Student: The target is a DUF59 domain-containing protein from Chloroflexota, with this sequence: MVTTKEEELMESLRVVIDPEIGLNVVELGLIRAIKVNEENDTANLTMILTTPFCPYGPQLIEQVRMVGNKVMSGGVTVEIGAELWDPSMMEEGAGGDWGLF

The starting nanobody is: QVQLQESGGGLVQAGGSLRLSCAASRSLSDFNFLNWYRQPPGMQRELVATILINGPTIYADSVKGRFTISRDRARNTVYLQMNSLKPEDTGVYYCNAKLYDRSTGRKYDYWGQGTQVTVSS

This is the structural model for those sequences.
């Protein structure tokens, strides 16, 4: 099966846990866009937080960047999107391994 | 340990209202999720409503606009206000709290004993 760089990056980011909620940034729907440049193996990630002034925001952004840098040899940039987070952005079945659903 | 104790269940006519309460033995601020589940007769337990530690709420589609989850941190109590009740809302309602321990990465799951809600037609 051929996996795109975007798909690989999204799956790799599932290791990053939002410490306030206890769910990963992907299942929470915090990764809003991934723009891959395959010529230099870089990506731009658009990310949001569950609250605008989350005290863990800088640490979470840095963890996303660090994980992304392991996938993209040219590195990633992380920018904060303008969307307000809403629970409807969560993946279907989010928190399933915790028994939420 | 954590104890959760539900109250407020009972028999009510369709169209009526009930308010369920869940008293917690420790601070509600310790829990990442505070939930109400229900188990209809002969069916699996299902999520009804969630309130996250930072305030956002999530509802099952079947209860949106009719049910409201809330909390009173001063009283360590979670509520479920149930309006416009229907016979299909009948079931045992469970209070549930989930805790993510940031220091160890462990997840904890605490349940109440349940309270019966019966909605007659």

Tutor: Every structure and binding outcome here is predicted, and none is measured.

Student: Numbering sequentially along each chain, what happens with the nanobody edits Ile58→Val/Tyr100→His?

Tutor: The pair is predicted to be very damaging, leaving no reliable docking. In the starting design, Ile58 in CDR2 rests on the target's Pro87, while Tyr100 in CDR3 lies across the target's Ile17, Pro19, Gly22 and Trp98. Valine is shorter than isoleucine, and histidine is smaller and more polar than tyrosine, so both edits could thin out nonpolar contact. Neither can be blamed alone.

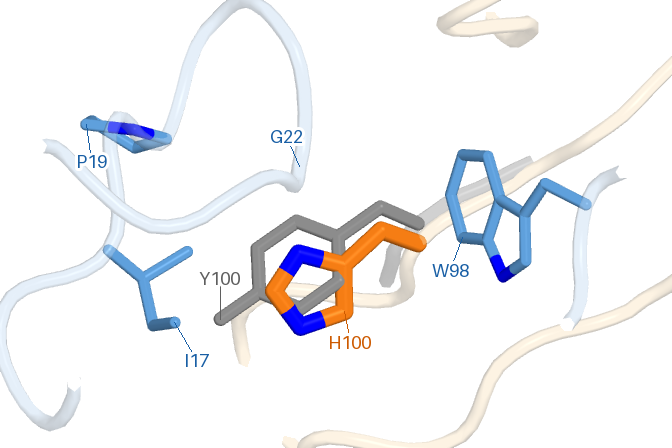
Tyr100→His beside the target's Ile17, Pro19, Gly22 and Trp98, with the old side chain gray, the new one orange and target residues blue. Here and below, any dashes link polar atoms that lie close in one sampled model; some don't hold up in repeat predictions, and the text doesn't count them.

Student: What about Lys98→Leu in the starting design?

Tutor: Predicted binding is far weaker, and the model cannot place the nanobody with confidence. The binder's Lys98, in CDR3, lies against the target's Trp98 and Leu100. Leucine might seem a natural partner for them, but lysine offers a long, flexible hydrocarbon stem with a charged tip. Its reach, its tip or both may be needed.

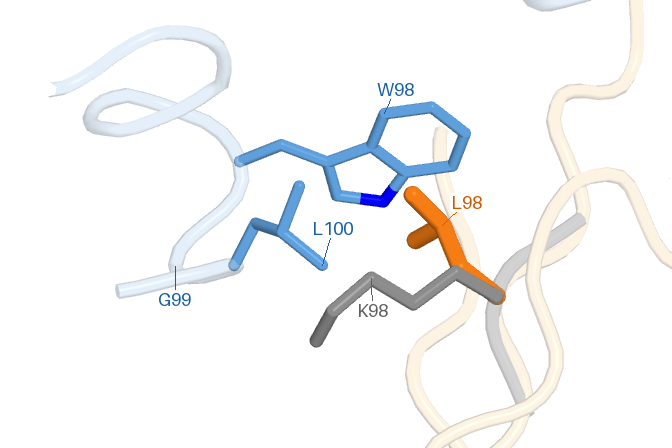
Lys98→Leu, overlaid on the earlier pose, near the target's Trp98, Gly99 and Leu100.

Student: And Leu52→His?

Tutor: That is predicted to be severely damaging, with no dependable binding arrangement. Leu52 in CDR2 sits against the target's Ile21 and Trp85. Histidine's polar nitrogens generally need hydrogen-bond partners, which this greasy patch probably supplies poorly.

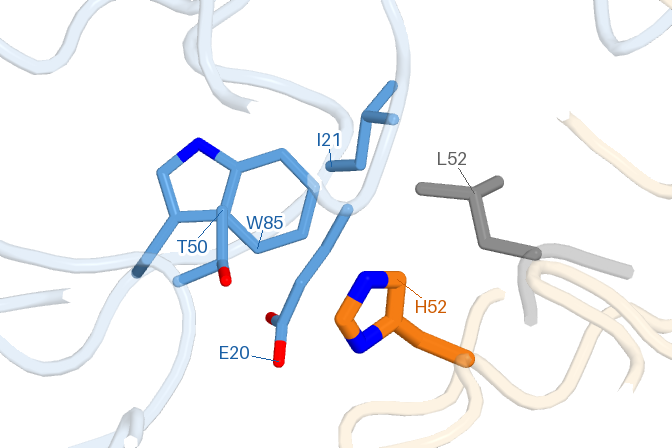
Leu52→His among the target's Glu20, Ile21, Thr50 and Trp85.

Student: How does Asn35→Met/Lys107→Gln fare?

Tutor: Predicted binding falls sharply and the docking becomes uncertain, so the starting design stays. Asn35 in CDR1 only grazes the target's Leu100. Lys107 in CDR3 forms a salt bridge with the target's Asp97 and leans on its Trp98. Neutral glutamine cannot keep that salt bridge, and methionine adds bulk at 35. Either could be responsible.

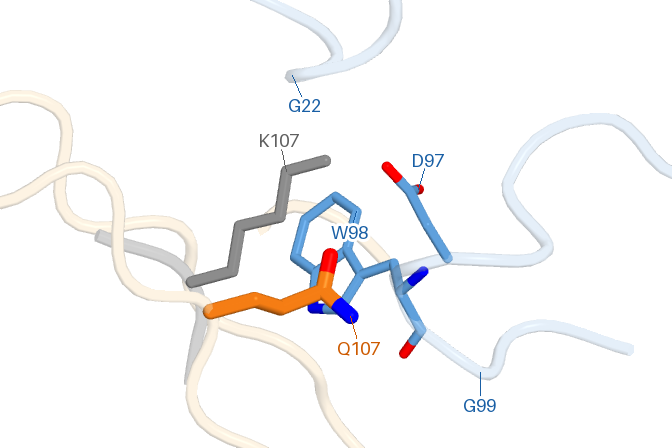
Lys107→Gln, overlaid on the earlier pose, near the target's Gly22, Asp97 and Trp98.

Student: What does Phe33→Leu/Leu52→Phe do?

Tutor: It is predicted to be advantageous and becomes the best design so far. In CDR1, Phe33 touches the target's Ile21, Leu23, Trp98 and Leu100, whereas the smaller Leu33 keeps only Trp98 and Leu100. Phe52 retains leucine's contacts with the target's Ile21 and Trp85 and extends to Pro87 and Met90. Nearby, the binder's Asn54 gains a hydrogen bond to the backbone of the target's Thr50. A broad ring filling the nonpolar patch at 52 is a plausible explanation, though the edits come together and share the credit.

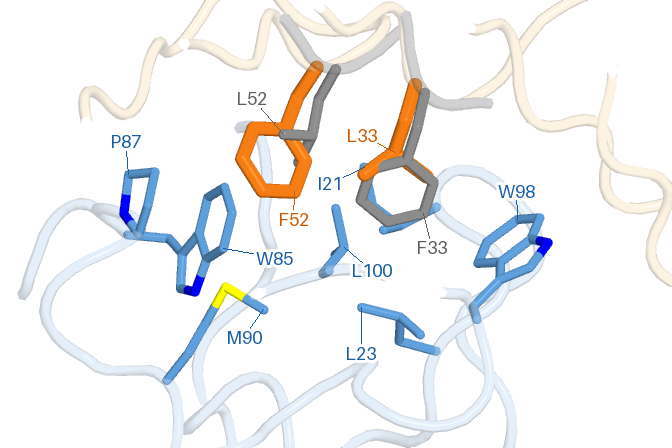
Phe33→Leu/Leu52→Phe with the target's Ile21, Leu23, Trp85, Pro87, Met90, Trp98 and Leu100.

Student: Building on that design, what about Tyr59→Met?

Tutor: It is predicted to be tolerated, with no real gain, and is not kept. Tyr59 in CDR2 has no consistent contact with the target, and methionine merely brushes the target's Phe101. This position seems too peripheral for the swap to matter.

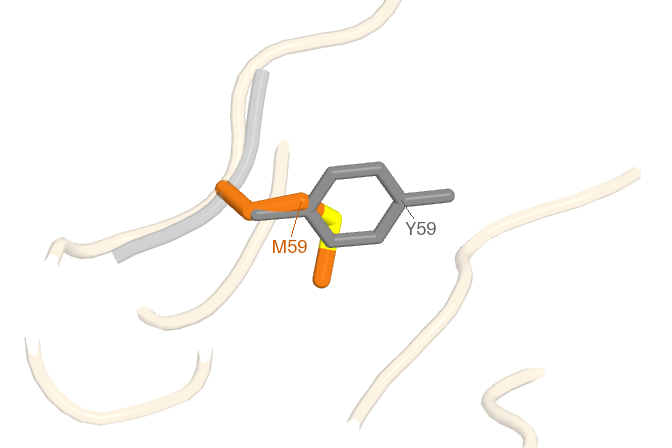
Tyr59→Met, with no target residue near enough to be drawn.

Student: What does Lys98→Leu do now that Leu33 and Phe52 are present?

Tutor: Again predicted binding is much weaker, without a trustworthy pose. In the best design so far, the binder's Lys98 both rests on the target's Trp98 and hydrogen-bonds to its backbone. Leucine's side chain cannot donate that bond. The same result in both backgrounds suggests that hydrophobicity alone is not enough here.

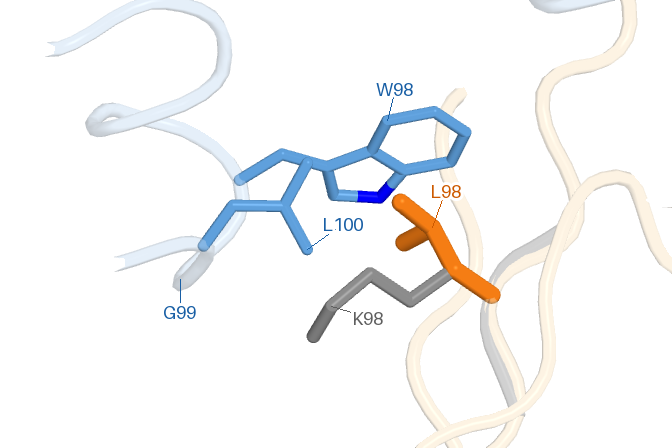
Lys98→Leu, overlaid on the preceding pose, beside the target's Trp98, Gly99 and Leu100.

Student: And Arg102→Lys?

Tutor: Predicted binding is essentially unchanged, and arginine stays. Arg102 in CDR3 lies against the target's Pro19 and Tyr56 and hydrogen-bonds to Tyr56. Lysine keeps the packing but drops the hydrogen bond, so that bond appears dispensable when another long, positively charged side chain covers the same surface.

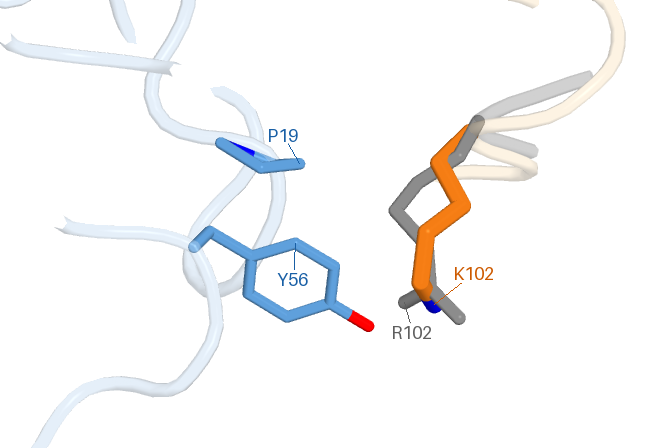
Arg102→Lys beside the target's Pro19 and Tyr56.

Student: What comes of Asn32→Trp/Arg102→Ile?

Tutor: Together they are predicted to be highly damaging, and no convincing complex forms. Asn32 in CDR1 hydrogen-bonds to the backbone of the target's Glu20 and touches Ile21. Tryptophan may be too bulky so close to that loop. Isoleucine at 102, meanwhile, lacks the length and charge that arginine and lysine share. The pair cannot tell us which matters more.

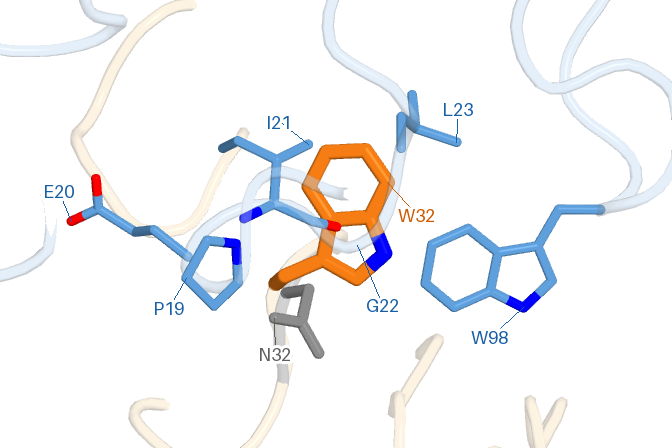
Asn32→Trp, overlaid on the earlier pose, by the target's Pro19, Glu20, Ile21 and Gly22.

Student: How about Phe52→Val?

Tutor: Predicted binding is far weaker, and the nanobody's placement is unreliable. Valine is still hydrophobic, but it is probably much too short to span the target's Ile21, Trp85, Pro87 and Met90 as the phenyl ring does.

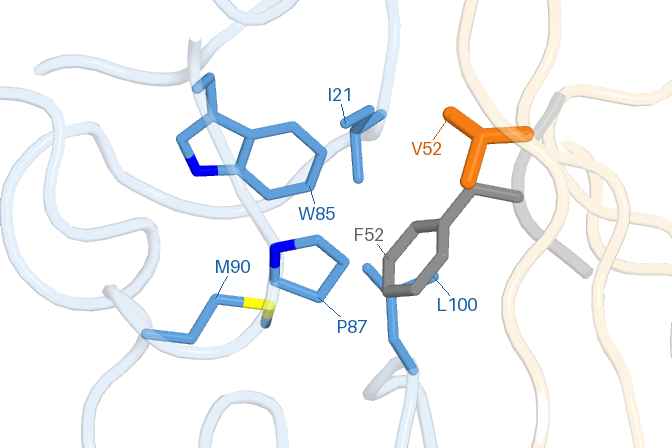
Phe52→Val with the target's Ile21, Trp85, Pro87 and Met90.

Student: And Lys98→Tyr/Tyr108→Leu?

Tutor: This mutant is predicted to be very damaging, with no settled docking. It removes the lysine that packs against the target's Trp98 and bonds to its backbone, putting a rigid ring in its place. Tyr108 in CDR3 only skims that tryptophan. Given the leucine results at 98, losing lysine is the likelier cause, although the edit at 108 may contribute.

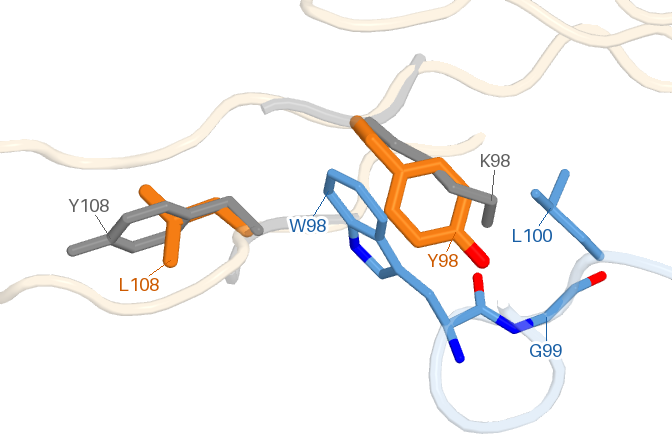
Lys98→Tyr/Tyr108→Leu, overlaid on the earlier pose, near the target's Trp98, Gly99 and Leu100.

Student: What happens with Phe52→Ile?

Tutor: Predicted binding drops steeply. Of the patch that phenylalanine covers, isoleucine makes only glancing contact with the target's Trp85. The binder's Asn32 loses the target's Ile21, and Asn54 trades its bond to the Thr50 backbone for one to Glu20. Since leucine, which is the same size, docks in the starting design, shape probably matters too: isoleucine and valine both branch right next to the backbone.

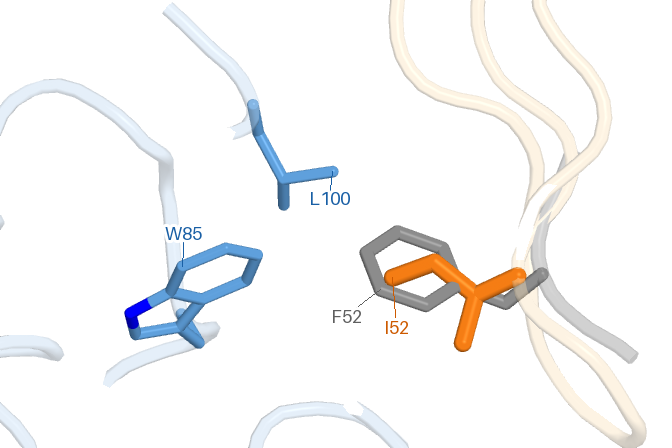
Phe52→Ile, with the old binder overlaid on the new pose, near the target's Trp85 and Leu100.

Student: What about Lys107→Arg?

Tutor: Predicted binding is stronger, making this the best design so far. In the design it replaces, Lys107 hydrogen-bonds to the backbone of the target's Gly22 and lies against its Trp98. Arginine does the same, so the contacts alone do not explain the gain. Its flat guanidinium group may sit better against tryptophan or offer a better hydrogen-bond geometry.

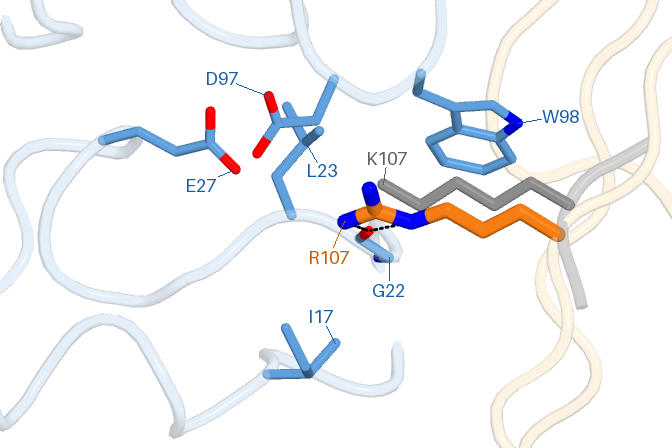
Lys107→Arg among the target's Gly22, Leu23, Glu27, Asp97 and Trp98.

Student: With Arg107 in place, how does Asn35→Gln fare?

Tutor: It is predicted to be strongly damaging. Where asparagine just brushes the target's Leu100, the longer glutamine hydrogen-bonds to the backbone of Gly95. The binder's Leu33 also moves from Leu100 to Gly95, and the framework residue Tyr37 loses its hydrogen bonds to the backbone of the target's Gly99 and Leu100. The extra length seems to rearrange the target's tail, so the new bond comes at the cost of a more useful grip.

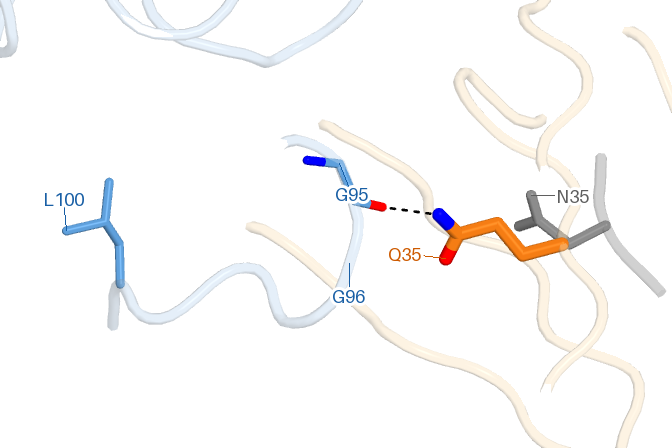
Asn35→Gln near the target's Gly95, Gly96 and Leu100.

Student: And Pro56→Ala/Arg107→Lys?

Tutor: Predicted binding is weaker, so both edits are dropped. Alanine at 56 in CDR2 still touches the target's Pro87, and Lys107 still meets the Gly22 backbone and Trp98. The contacts give no clear reason, but undoing the favorable arginine edit could account for the decline. Whether losing proline's rigidity adds to it is unresolved.

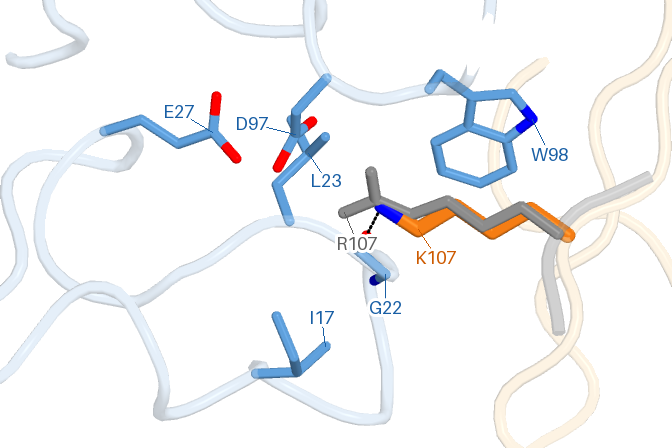
Arg107→Lys with the target's Gly22, Leu23, Glu27, Asp97 and Trp98.

Student: What does Ile53→Val do?

Tutor: The edit is predicted to be tolerated, with about the same binding, and is not carried forward. Both side chains rest against the target's Glu20 from CDR2, so isoleucine's extra carbon apparently adds little.

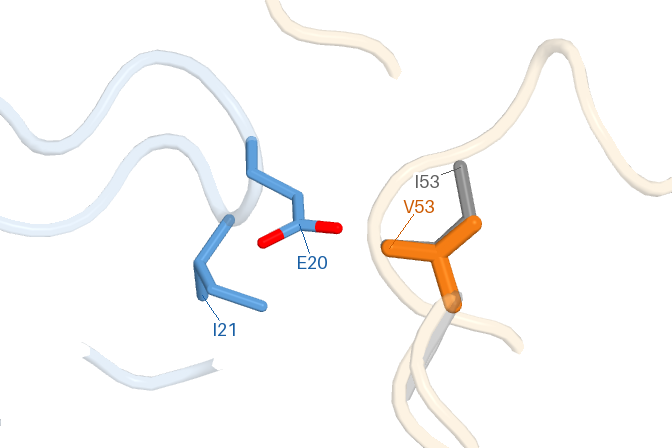
Ile53→Val beside the target's Glu20 and Ile21.

Student: How about Leu99→Phe/Tyr108→Trp?

Tutor: That combination is predicted to be damaging. Both CDR3 positions have only marginal contact with the target's Trp98, before and after, and the binder's Ile58 even gains contact with the target's Phe101. These contacts do not account for the loss. The larger rings might disturb CDR3 itself.

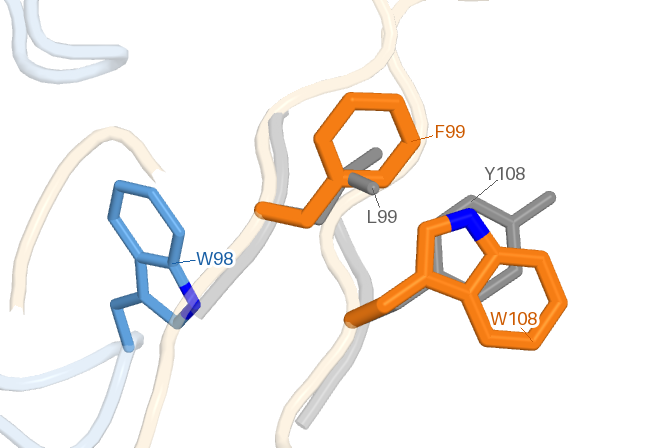
Leu99→Phe/Tyr108→Trp near the target's Trp98.

Student: What comes of Asn32→Gly/Leu33→Met?

Tutor: Predicted binding is stronger, and this becomes the best design so far. Gly32 gives up asparagine's bond to the backbone of the target's Glu20 and only grazes Glu20 and Ile21. Met33 keeps the target's Trp98 and Leu100 and regains Ile21 and Leu23, which the original phenylalanine touches. In CDR3, Asp109 gains a hydrogen bond to the target's Trp98, while Tyr100 loses contact with it. Flexible methionine may fit this nonpolar cluster well, and glycine may give the loop room, but neither edit is tested alone.

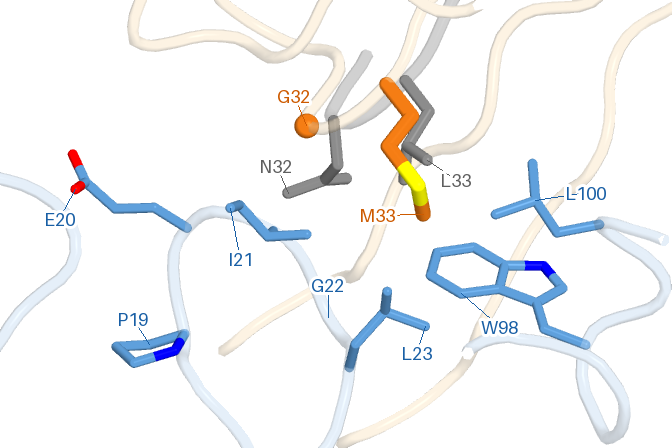
Asn32→Gly/Leu33→Met with the target's Glu20, Ile21, Leu23, Trp98 and Leu100.

Student: And Asn54→Lys/Tyr100→Leu on that design?

Tutor: The pair is predicted to be severely damaging, leaving no credible pose. Asn54 bonds to the backbone of the target's Thr50 and touches Trp85, a spot that a long, charged lysine may not fit. Leucine at 100 removes the ring lying over the target's Ile17, Pro19 and Gly22. Either loss could be decisive.

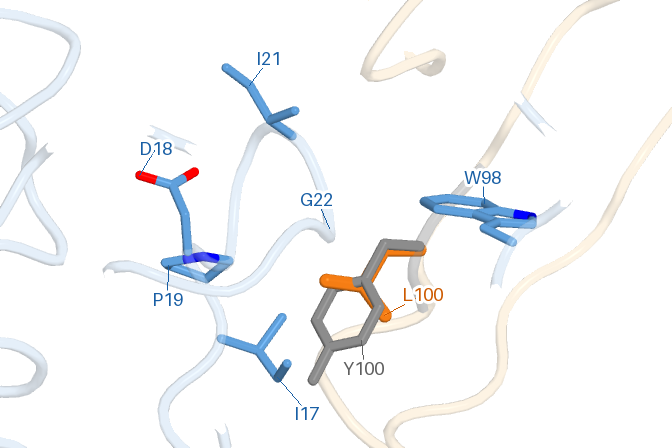
Tyr100→Leu, overlaid on the earlier pose, near the target's Ile17, Pro19 and Gly22.

Student: Which design is best overall?

Tutor: The one carrying Asn32→Gly/Phe33→Met/Leu52→Phe/Lys107→Arg. Its predicted binding is far stronger than the starting design's, and its interface is modelled with confidence.

Its sequence is: QVQLQESGGGLVQAGGSLRLSCAASRSLSDFGMLNWYRQPPGMQRELVATIFINGPTIYADSVKGRFTISRDRARNTVYLQMNSLKPEDTGVYYCNAKLYDRSTGRRYDYWGQGTQVTVSS

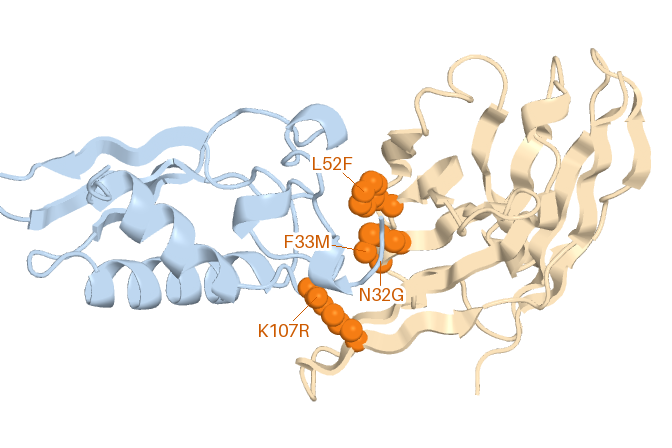
The final complex, with the target pale blue, the binder pale orange and the side chains that differ from the start as orange spheres.

Student: So what does this target want from a binder?

Tutor: The predictions favor well-fitted nonpolar side chains supported by hydrogen bonds to the target's backbone. Binder position 52 does best with phenylalanine, covering the target's Ile21, Trp85, Pro87 and Met90, flanked by Asn54, Pro56 and Ile58. Methionine at 33, paired with glycine at 32, links the target's Ile21 and Leu23 to its Trp98 and Leu100.

Around the target's Trp98, they favor long, positively charged hydrogen-bond donors: lysine at binder position 98 and arginine at 107. The framework's Tyr37 and Leu47 hold the target's tail from Gly99 to Phe101. Arginine or lysine serves at 102, against the target's Pro19 and Tyr56. Tyrosine looks worth keeping at 100, though it is only ever replaced alongside another edit.

The predictions argue against histidine, valine or isoleucine at 52, losing lysine at 98, and lengthening the side chain at 35. Less certainly, because the evidence comes from paired edits, they disfavor bulk at 32, lysine at 54, and larger rings at 99 and 108.